Scientist: The target is phosphoribosylanthranilate isomerase from Bacilli, an enzyme of tryptophan biosynthesis; this sequence may be one domain of it: MLVKICGLMEPEDVRAAVAAKADYLGFVFAPSKRQVTLQHARQLAKLIPSEIKKVGVFVDAPLTEVLQLIKSVPLDLVQCHGNETNAYLNQIPIPVIKAFSMTNEFDSNSLTNCSATYLLIDKGSGGTGETFHWDDVTIPRHEQKRLFLAGGLTTEILQSANQYFHPFAVDVSSGVETNGKKDPQKIKAFIKKAKEVAINELSSSE
The binder is a nanobody, numbered straight along its chain rather than by an antibody scheme: QVQLQESGGGLVQAGGSLRLSCAASGSTSNIKLMGWYRQAPGKQREFVAISFPRGTDYAGSVKGRFTISRDNAKNTVYLQMNSLEPEDTAVYYCNVVVGENEYWGQGTQVTVSA

Here is the predicted structure of the unmutated complex.
Amino acid sequence: MLVKICGLMEPEDVRAAVAAKADYLGFVFAPSKRQVTLQHARQLAKLIPSEIKKVGVFVDAPLTEVLQLIKSVPLDLVQCHGNETNAYLNQIPIPVIKAFSMTNEFDSNSLTNCSATYLLIDKGSGGTGETFHWDDVTIPRHEQKRLFLAGGLTTEILQSANQYFHPFAVDVSSGVETNGKKDPQKIKAFIKKAKEVAINELSSSE
Amino acid sequence: QVQLQESGGGLVQAGGSLRLSCAASGSTSNIKLMGWYRQAPGKQREFVAISFPRGTDYAGSVKGRFTISRDNAKNTVYLQMNSLEPEDTAVYYCNVVVGENEYWGQGTQVTVSA
Repeated sequence: MLVKICGLMEPEDVRAAVAAKADYLGFVFAPSKRQVTLQHARQLAKLIPSEIKKVGVFVDAPLTEVLQLIKSVPLDLVQCHGNETNAYLNQIPIPVIKAFSMTNEFDSNSLTNCSATYLLIDKGSGGTGETFHWDDVTIPRHEQKRLFLAGGLTTEILQSANQYFHPFAVDVSSGVETNGKKDPQKIKAFIKKAKEVAINELSSSE
Repeated sequence: QVQLQESGGGLVQAGGSLRLSCAASGSTSNIKLMGWYRQAPGKQREFVAISFPRGTDYAGSVKGRFTISRDNAKNTVYLQMNSLEPEDTAVYYCNVVVGENEYWGQGTQVTVSA
């Protein structure tokens, strides 16, 4: 499976992800404990070889801000993690990942109608007190081809996640942390395991 | 149903170029995506390149060397492979989604000699 490490803030953690050959590295520009500034992200980006893609994570950001950061970091992809519309997404000139929260109001037609290059499924905020359960969700097989699976992933559950969702890529943030900080050894182990998990056959067998 | 016809594989020396083609025929009125995967001997099938209506993306190992393109009038996807390396040796598979259905080509061999 392809692998994204998200919420990177420290050079040591970026170097660990690069050395382990992550496919995508995520920087959070939205308000959070993992938020980075433009200048911080530019310094981290100097550590990243061209074969590893830089993803900027935004939540309902002004388009002008997103366009500035695309050029200035630079970014290879934009992740939109808010309520961004197709009209907004269509104005972004590089590949877009649109995130969807897995709540009891989730509608698989929203995935099909999304104009983004990639889809991301994340654990919902739990605003109704519910937690994400994999068996409560069916993702159309053709949407799995562009799916980033997120939401509480750890090295231990990667085999099961692949068997259930057949994702294009896996995305991890807290699952590679110790005491709220990125852990270089967990980053390495996660990436190694993700690369070992077979891409399941994409045949017509049902 | 949809049939995929792949072509353009073969033997090439390192540093050389090849162009793969995959033509989709049959019930092709709603192509959602077209892409390329590859499988080297003793390895798992891996992503190479993908073309969506609104953009393209590449595996990091081929970025800058490979270019995916489409001819929508012919329902054909291309993979231009430049600066080929022995590590690019694999069977290359076309992958097409039409409506909600996924289709795979039978594969075309690419061999890059040192």
How does it sit?

Colleague: Everything here, structures and outcomes alike, is computed, not measured. In the model, the binder's CDR2 and CDR3 grip two basic patches. In CDR2, D57 forms a salt bridge with target K53 and an H-bond with target Y118, while F52 packs against target T117, Y118 and R146. In CDR3, E102 pairs with target K145, N95 H-bonds to that same lysine, and V97 rests on target H142. L33 in CDR1 also lies on K145. From the framework, K63 pairs with target D76, and F47 covers target L2 and F168. This design is the first reference.

Scientist: Start in CDR3 with the double mutant V97T, E102W. V97 touches target H142, and E102 pairs with target K145. Keep it or drop it?

Colleague: Drop it; predicted binding suffers, and the reference stays. The model can't place either new side chain reliably. Tryptophan has no negative charge to offer K145, which probably contributes, though the two mutations aren't separated.

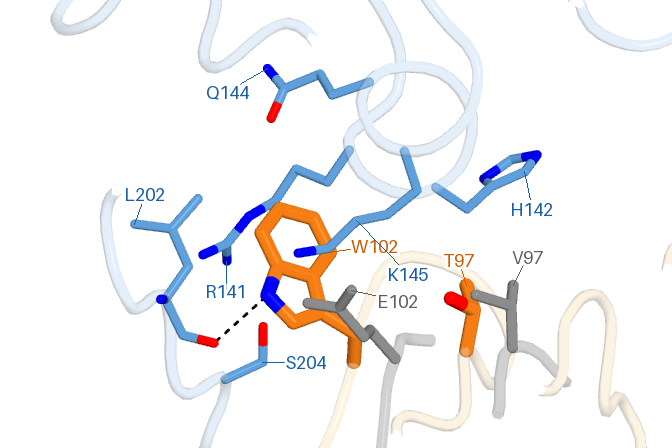
V97T and E102W, with the old side chains in gray, the new ones in orange and target residues including R141, H142 and K145 in blue. Each close-up shows one of several predicted models, with close polar atoms joined by dashes; the text counts only contacts that most of the models share.

Scientist: Now E102D alone, which keeps the acid but shortens it. How does that mutant compare with the reference?

Colleague: It's predicted to bind comparably, so the reference doesn't change. D102 forms salt bridges with target R141 and K145, and nearby E100 gains an H-bond to target H142. The retained negative charge likely explains the tolerance.

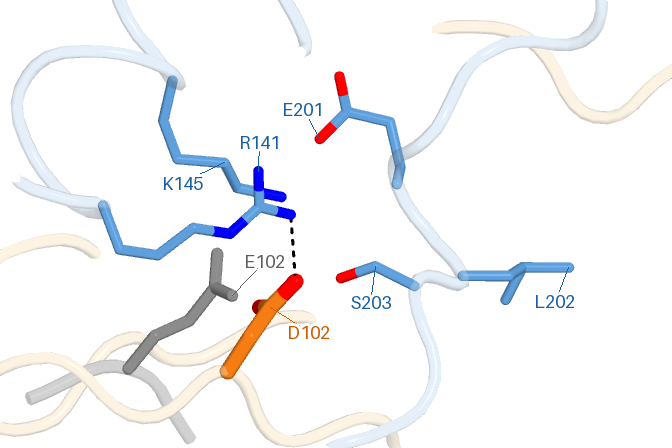
E102D beside target residues R141 and K145.

Scientist: Over to CDR2: F52E. The phenylalanine packs on target T117, Y118 and R146. How would you characterise the outcome?

Colleague: Impaired binding, by prediction; the reference holds. E52 has no dependable placement. A charged chain probably can't replace the aromatic packing, even with an arginine close by.

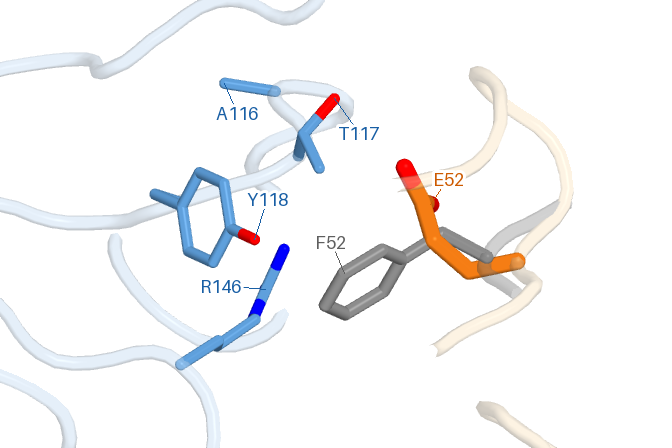
F52E laid onto the reference pose, near target residues A116, T117, Y118 and R146.

Scientist: Next, D57Y with Y58S. D57 holds target K53 and Y118, and Y58 makes a backbone H-bond to K53. True or false: this mutant strengthens binding?

Colleague: False; binding is predicted to get far weaker, and the reference stays. Neither new residue is placed with confidence. Losing the negative charge opposite K53 is a plausible cause, but this pair can't show which mutation does the damage.

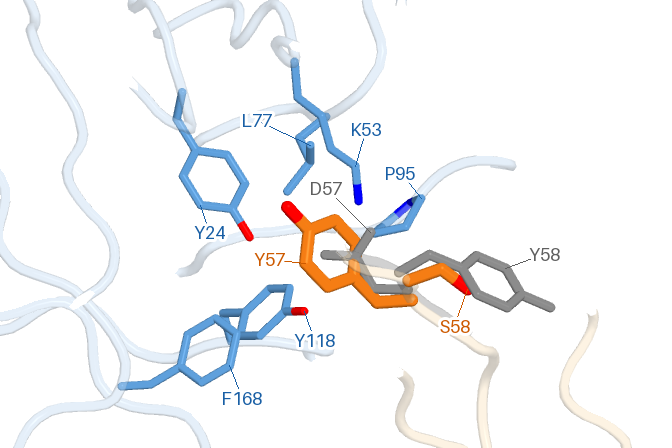
D57Y and Y58S laid onto the reference pose, with target residues K53, Y118 and F168 among those drawn.

Scientist: Consider F52Y, E100L and E102F together. F52 and E102 have the contacts you've described, while E100 only grazes target H142. Would this hurt how the binder sticks?

Colleague: Yes, it's predicted to hurt badly, so the reference is kept. None of the three new side chains gets a reliable position. E102F removes the charge facing K145, a likely factor, but the blame can't be divided.

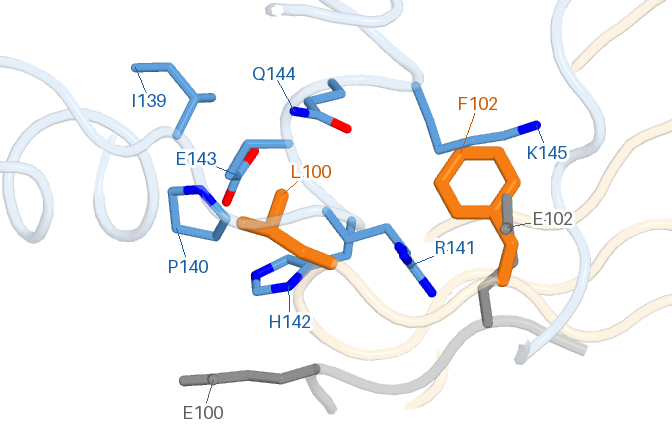
E100L and E102F laid onto the reference pose, near target residues P140, R141, H142 and K145.

Scientist: Back to position 57 with a single mutation, D57L. The aspartate has its salt bridge to target K53 and its H-bond to Y118. Keep or drop?

Colleague: Drop it; predicted binding suffers heavily, and the reference remains. The model has no trustworthy pose for L57. Here the mutation stands alone: leucine can neither pair with K53 nor H-bond to Y118, which probably accounts for much of the loss.

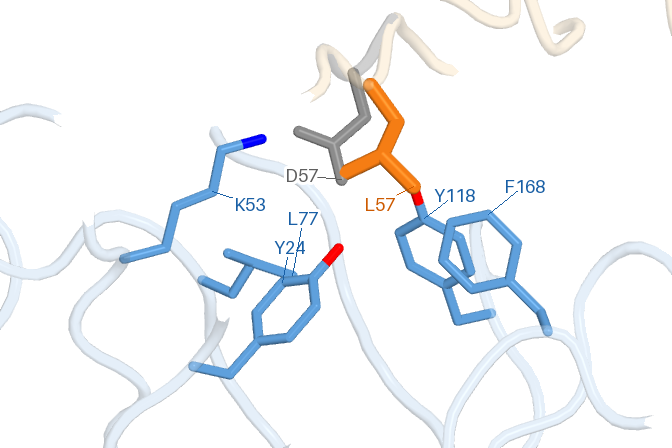
D57L laid onto the reference pose, with target residues K53, Y118 and F168 among those drawn.

Scientist: Then R54Y, E100P and E102D. R54, in CDR2, packs on target S115; E100 and E102 are as before. How does this mutant compare?

Colleague: It's predicted to bind worse than the reference, which stays in place. The new contacts can't be read with confidence. E102D alone is neutral, so the trouble more likely comes from R54Y, E100P or the combination.

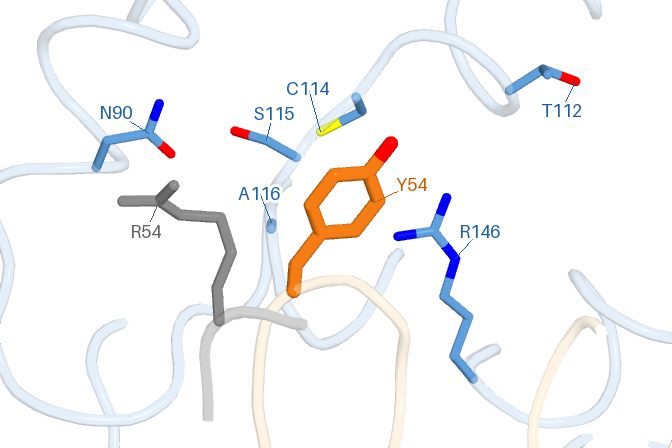
R54Y near target residues including C114, S115, A116 and R146.

Scientist: What about L33V, R54G and E100G? L33 lies on target K145, R54 on S115, and E100 grazes H142. Characterise that one.

Colleague: Essentially unchanged binding, by prediction, and the reference isn't replaced. V33 packs on target H142 and K145, G54 lightly brushes S115, A116 and T117, and G100 comes near R141. V97 also gains packing on R141. Valine is still nonpolar, which probably preserves the CDR1 contact.

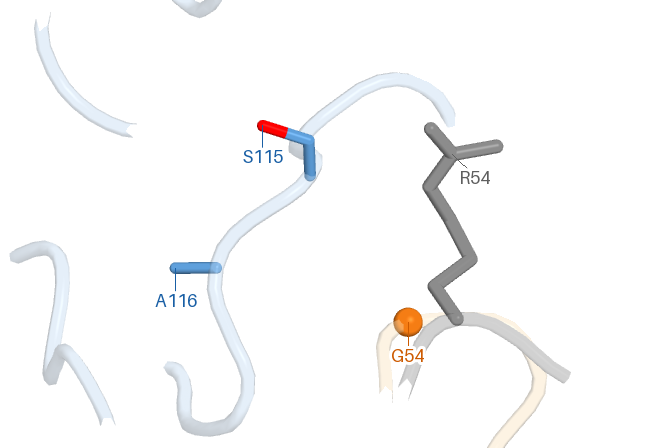
R54G, with the old binder laid onto the new pose, near target residues S115 and A116.

Scientist: Same region, different chemistry: R54N, E100H, E102Y. The old contacts are S115, H142 and K145 on the target. True or false: it strengthens binding?

Colleague: False; binding is predicted to be far weaker, and the reference stands. No new side chain settles convincingly. Tyrosine at 102 lacks the acid's charge for K145, a likely contributor among three simultaneous mutations.

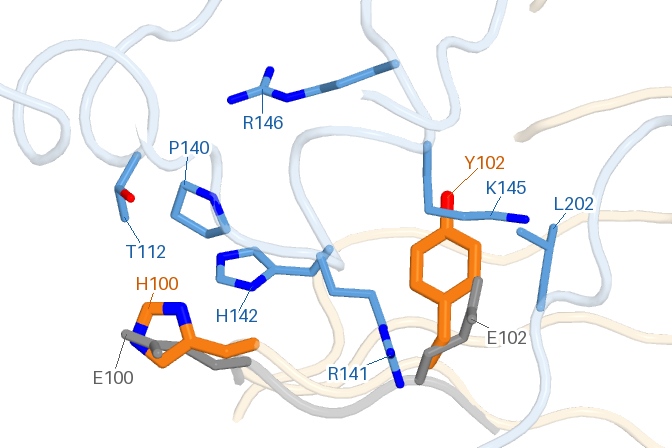
E100H and E102Y laid onto the reference pose, with target residues R141, H142 and K145 among those drawn.

Scientist: D57E keeps the negative charge that faces target K53 and adds length. Would it hurt?

Colleague: Yes, it's predicted to hurt a great deal, so D57 stays in the reference. E57 has no reliable pose. Since the charge is preserved, the longer side chain is probably the problem: this spot seems to need a short acid, not just any acid.

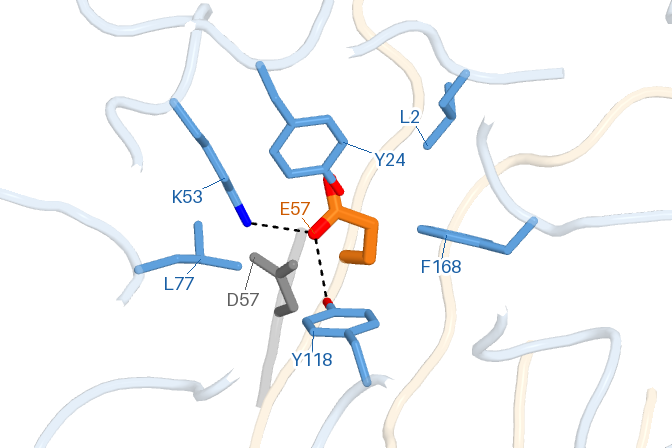
D57E near target residues including Y24, K53 and Y118.

Scientist: Now F52Q, D57F and G99F. F52 and D57 have their usual contacts, and G99 in CDR3 merely skims target H142. Keep or drop?

Colleague: Drop it; predicted binding falls sharply, and the reference is unchanged. The model is unsure where all three new residues go. Losing D57's charge is again a likely part of it, but the mutations can't be told apart.

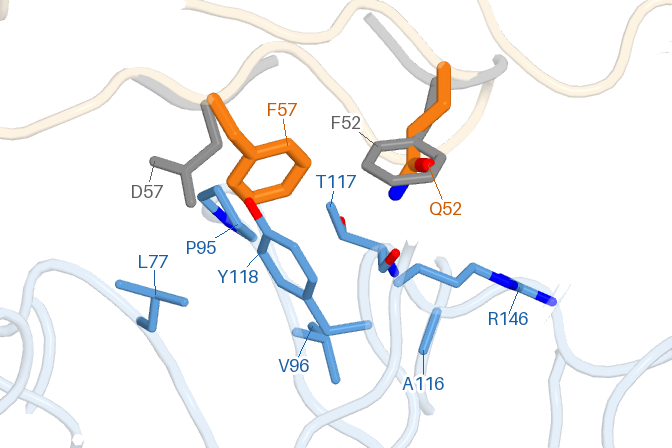
F52Q and D57F laid onto the reference pose, with target residues P95, T117, Y118 and R146 among those drawn.

Scientist: G55A is a single mutation in CDR2, where the glycine has no steady contact with the target. How does it compare with the reference?

Colleague: It's predicted to bind far better, and it becomes the new reference. A55 packs on target P95 and the whole pose shifts. R54 trades its S115 packing for a side-chain H-bond to the backbone of target I92, T56 replaces Y58 in the backbone H-bond to K53, and D57 adds an H-bond to Y24. K63 loses its salt bridge with D76. The added methyl likely gives a small nonpolar contact, but that hardly explains so large a gain.

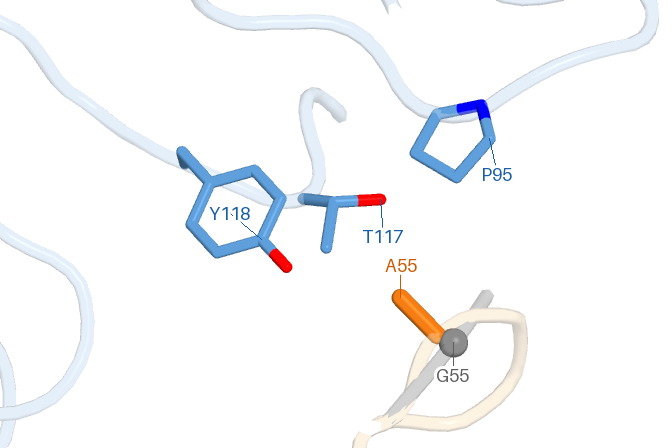
G55A, with the old binder laid onto the new pose, near target residues P95, T117 and Y118.

Scientist: On that background, L33I with Y58S. L33 packs on target K145, and Y58 now only brushes L2. Characterise the outcome.

Colleague: Improved binding, by prediction, so this becomes the reference. I33 packs on target H142 and K145, and S58 makes a backbone H-bond to K53. The pose shifts again: K32 reaches H142, A55 moves from P95 to T117, and K63 regains its salt bridge with D76. The H-bonds from R54 to I92 and from T56 to K53 are lost. The restored charge pair may help, but neither mutation can be credited alone.

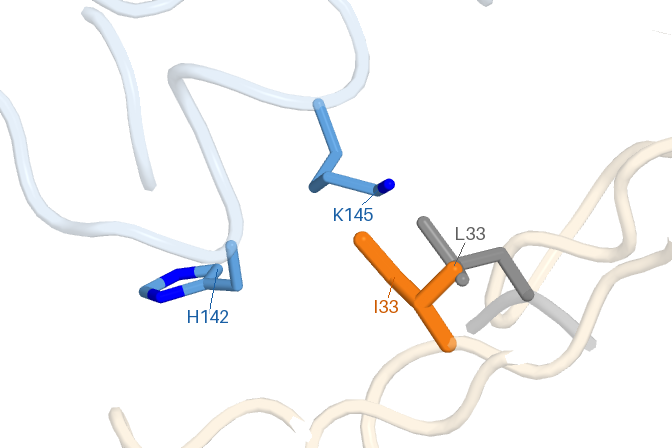
L33I near target residues H142 and K145.

Scientist: Then I33F, F52I and D57I. I33 covers target H142 and K145, F52 covers T117, Y118 and R146, and D57 holds K53 and Y118. True or false: this strengthens binding?

Colleague: False; binding is predicted to be far weaker, and the reference stays. None of the new side chains is placed dependably. Isoleucine at 57 can't pair with K53, which fits the earlier losses there, though the other two mutations may matter too.

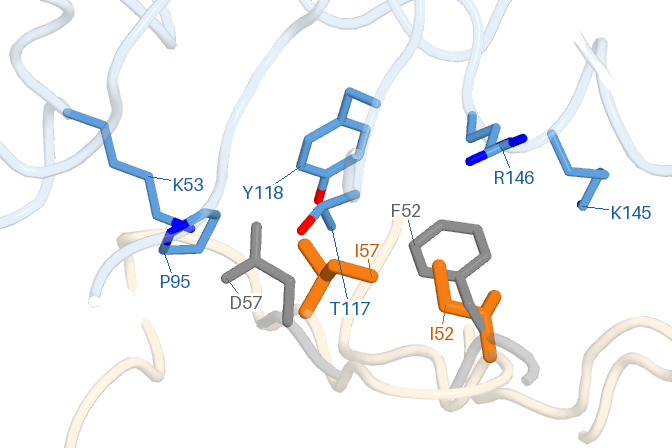
F52I and D57I laid onto the reference pose, with target residues K53, T117, Y118 and R146 among those drawn.

Scientist: And I33Q, F52T, R54L? This leaves D57 alone but changes both packing residues, plus R54, which is back on target S115. Would it hurt?

Colleague: Yes, severely, according to the prediction; the reference is retained. Q33 only skims target K145 and R146, T52 has no steady contact, and L54 still packs on S115. The pose moves, costing K32's contact with H142, Y37's H-bond to K145 and F47's packing on L2. Q44 gains L202 and D57 gains P95. Reduced nonpolar packing at 33 and 52 is the likely theme, without separating the two.

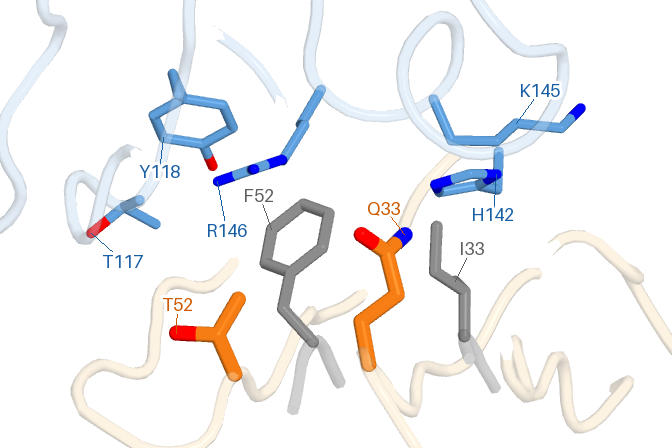
I33Q and F52T near target residues T117, Y118, H142, K145 and R146.

Scientist: In CDR3, N95D with E100D. N95 H-bonds to target K145. E100 now packs on P140 and H-bonds to H142 and to the backbone of R141 and H142. Keep or drop?

Colleague: Either way; predicted binding doesn't shift, so the reference isn't replaced. D95 forms a salt bridge with K145. D100 keeps P140 and the H142 H-bond but loses the backbone ones. I50 gains K145, V97 and E102 gain R141, and A55 loses T117. Gains and losses may simply offset each other.

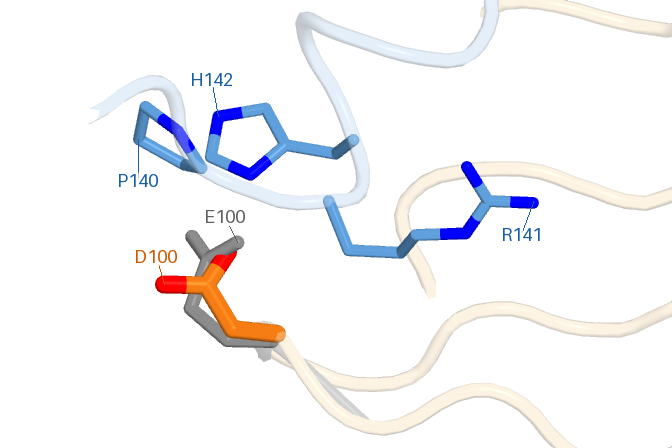
E100D near target residues P140, R141 and H142.

Scientist: Last, P53S, N95D and N101T. P53 and N101 have no steady target contact, and N95 H-bonds to K145. How does it compare?

Colleague: It's predicted to bind better than the reference and takes its place. D95 again pairs with target K145, while S53 and T101 still touch nothing steadily. I50 gains Y118, D57 gains P95, and K63 adds a side-chain H-bond to the backbone of S50; F52 gives up T117 and Y118 but keeps R146. The new charge pair probably helps, yet N95D brought no net gain alongside E100D, so the credit stays shared.

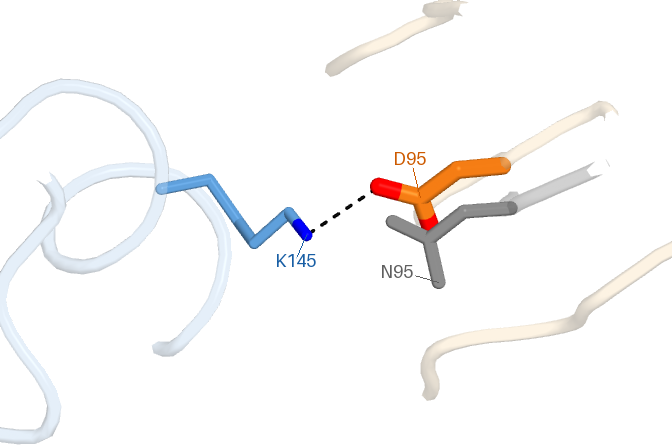
N95D near target residue K145.

Scientist: So which design is the overall best?

Colleague: This last one, predicted to bind far better than the starting design: QVQLQESGGGLVQAGGSLRLSCAASGSTSNIKIMGWYRQAPGKQREFVAISFSRATDSAGSVKGRFTISRDNAKNTVYLQMNSLEPEDTAVYYCDVVVGETEYWGQGTQVTVSA

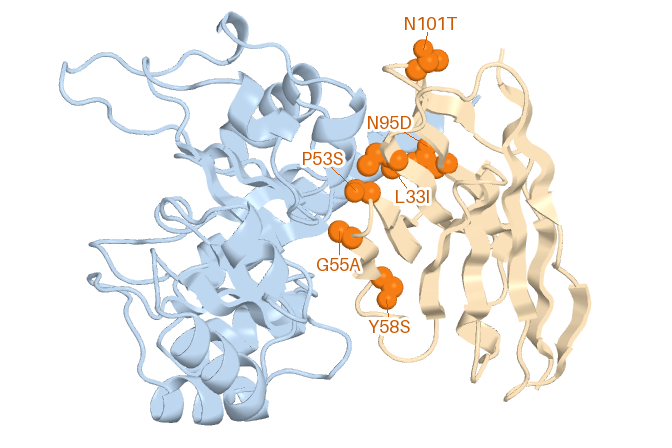
The whole final complex, target in pale blue and binder in pale orange, with side chains that differ from the start as orange spheres.

Scientist: What does this target want from a binder?

Colleague: The predictions favor a short acid at 57, facing target K53 and Y118. Leucine and glutamate each fail there alone, and every other replacement sits in a failing combination. They also favor acids in CDR3 near K145 and R141: at 102 either acid works, while mutants with an aromatic there all fare worse. Aspartate at 95 fits the same logic, with less certain benefit.

For packing, keep a compact aliphatic residue at 33 and phenylalanine at 52. F52E fails alone; the evidence against the other changes at 52, and against phenylalanine or glutamine at 33, comes from combinations. Alanine at 55 has the clearest support of any change. Serine is acceptable at 58, where the backbone makes the contact. Positions 54 and 100 remain unclear: glycine at both is tolerated in one combination, while bulkier changes appear only in losing ones. In the framework, K63 facing D76 and S50, and F47 on L2 and F168, look worth preserving, though neither is tested directly. Above all, avoid removing the acids that face the target's lysines.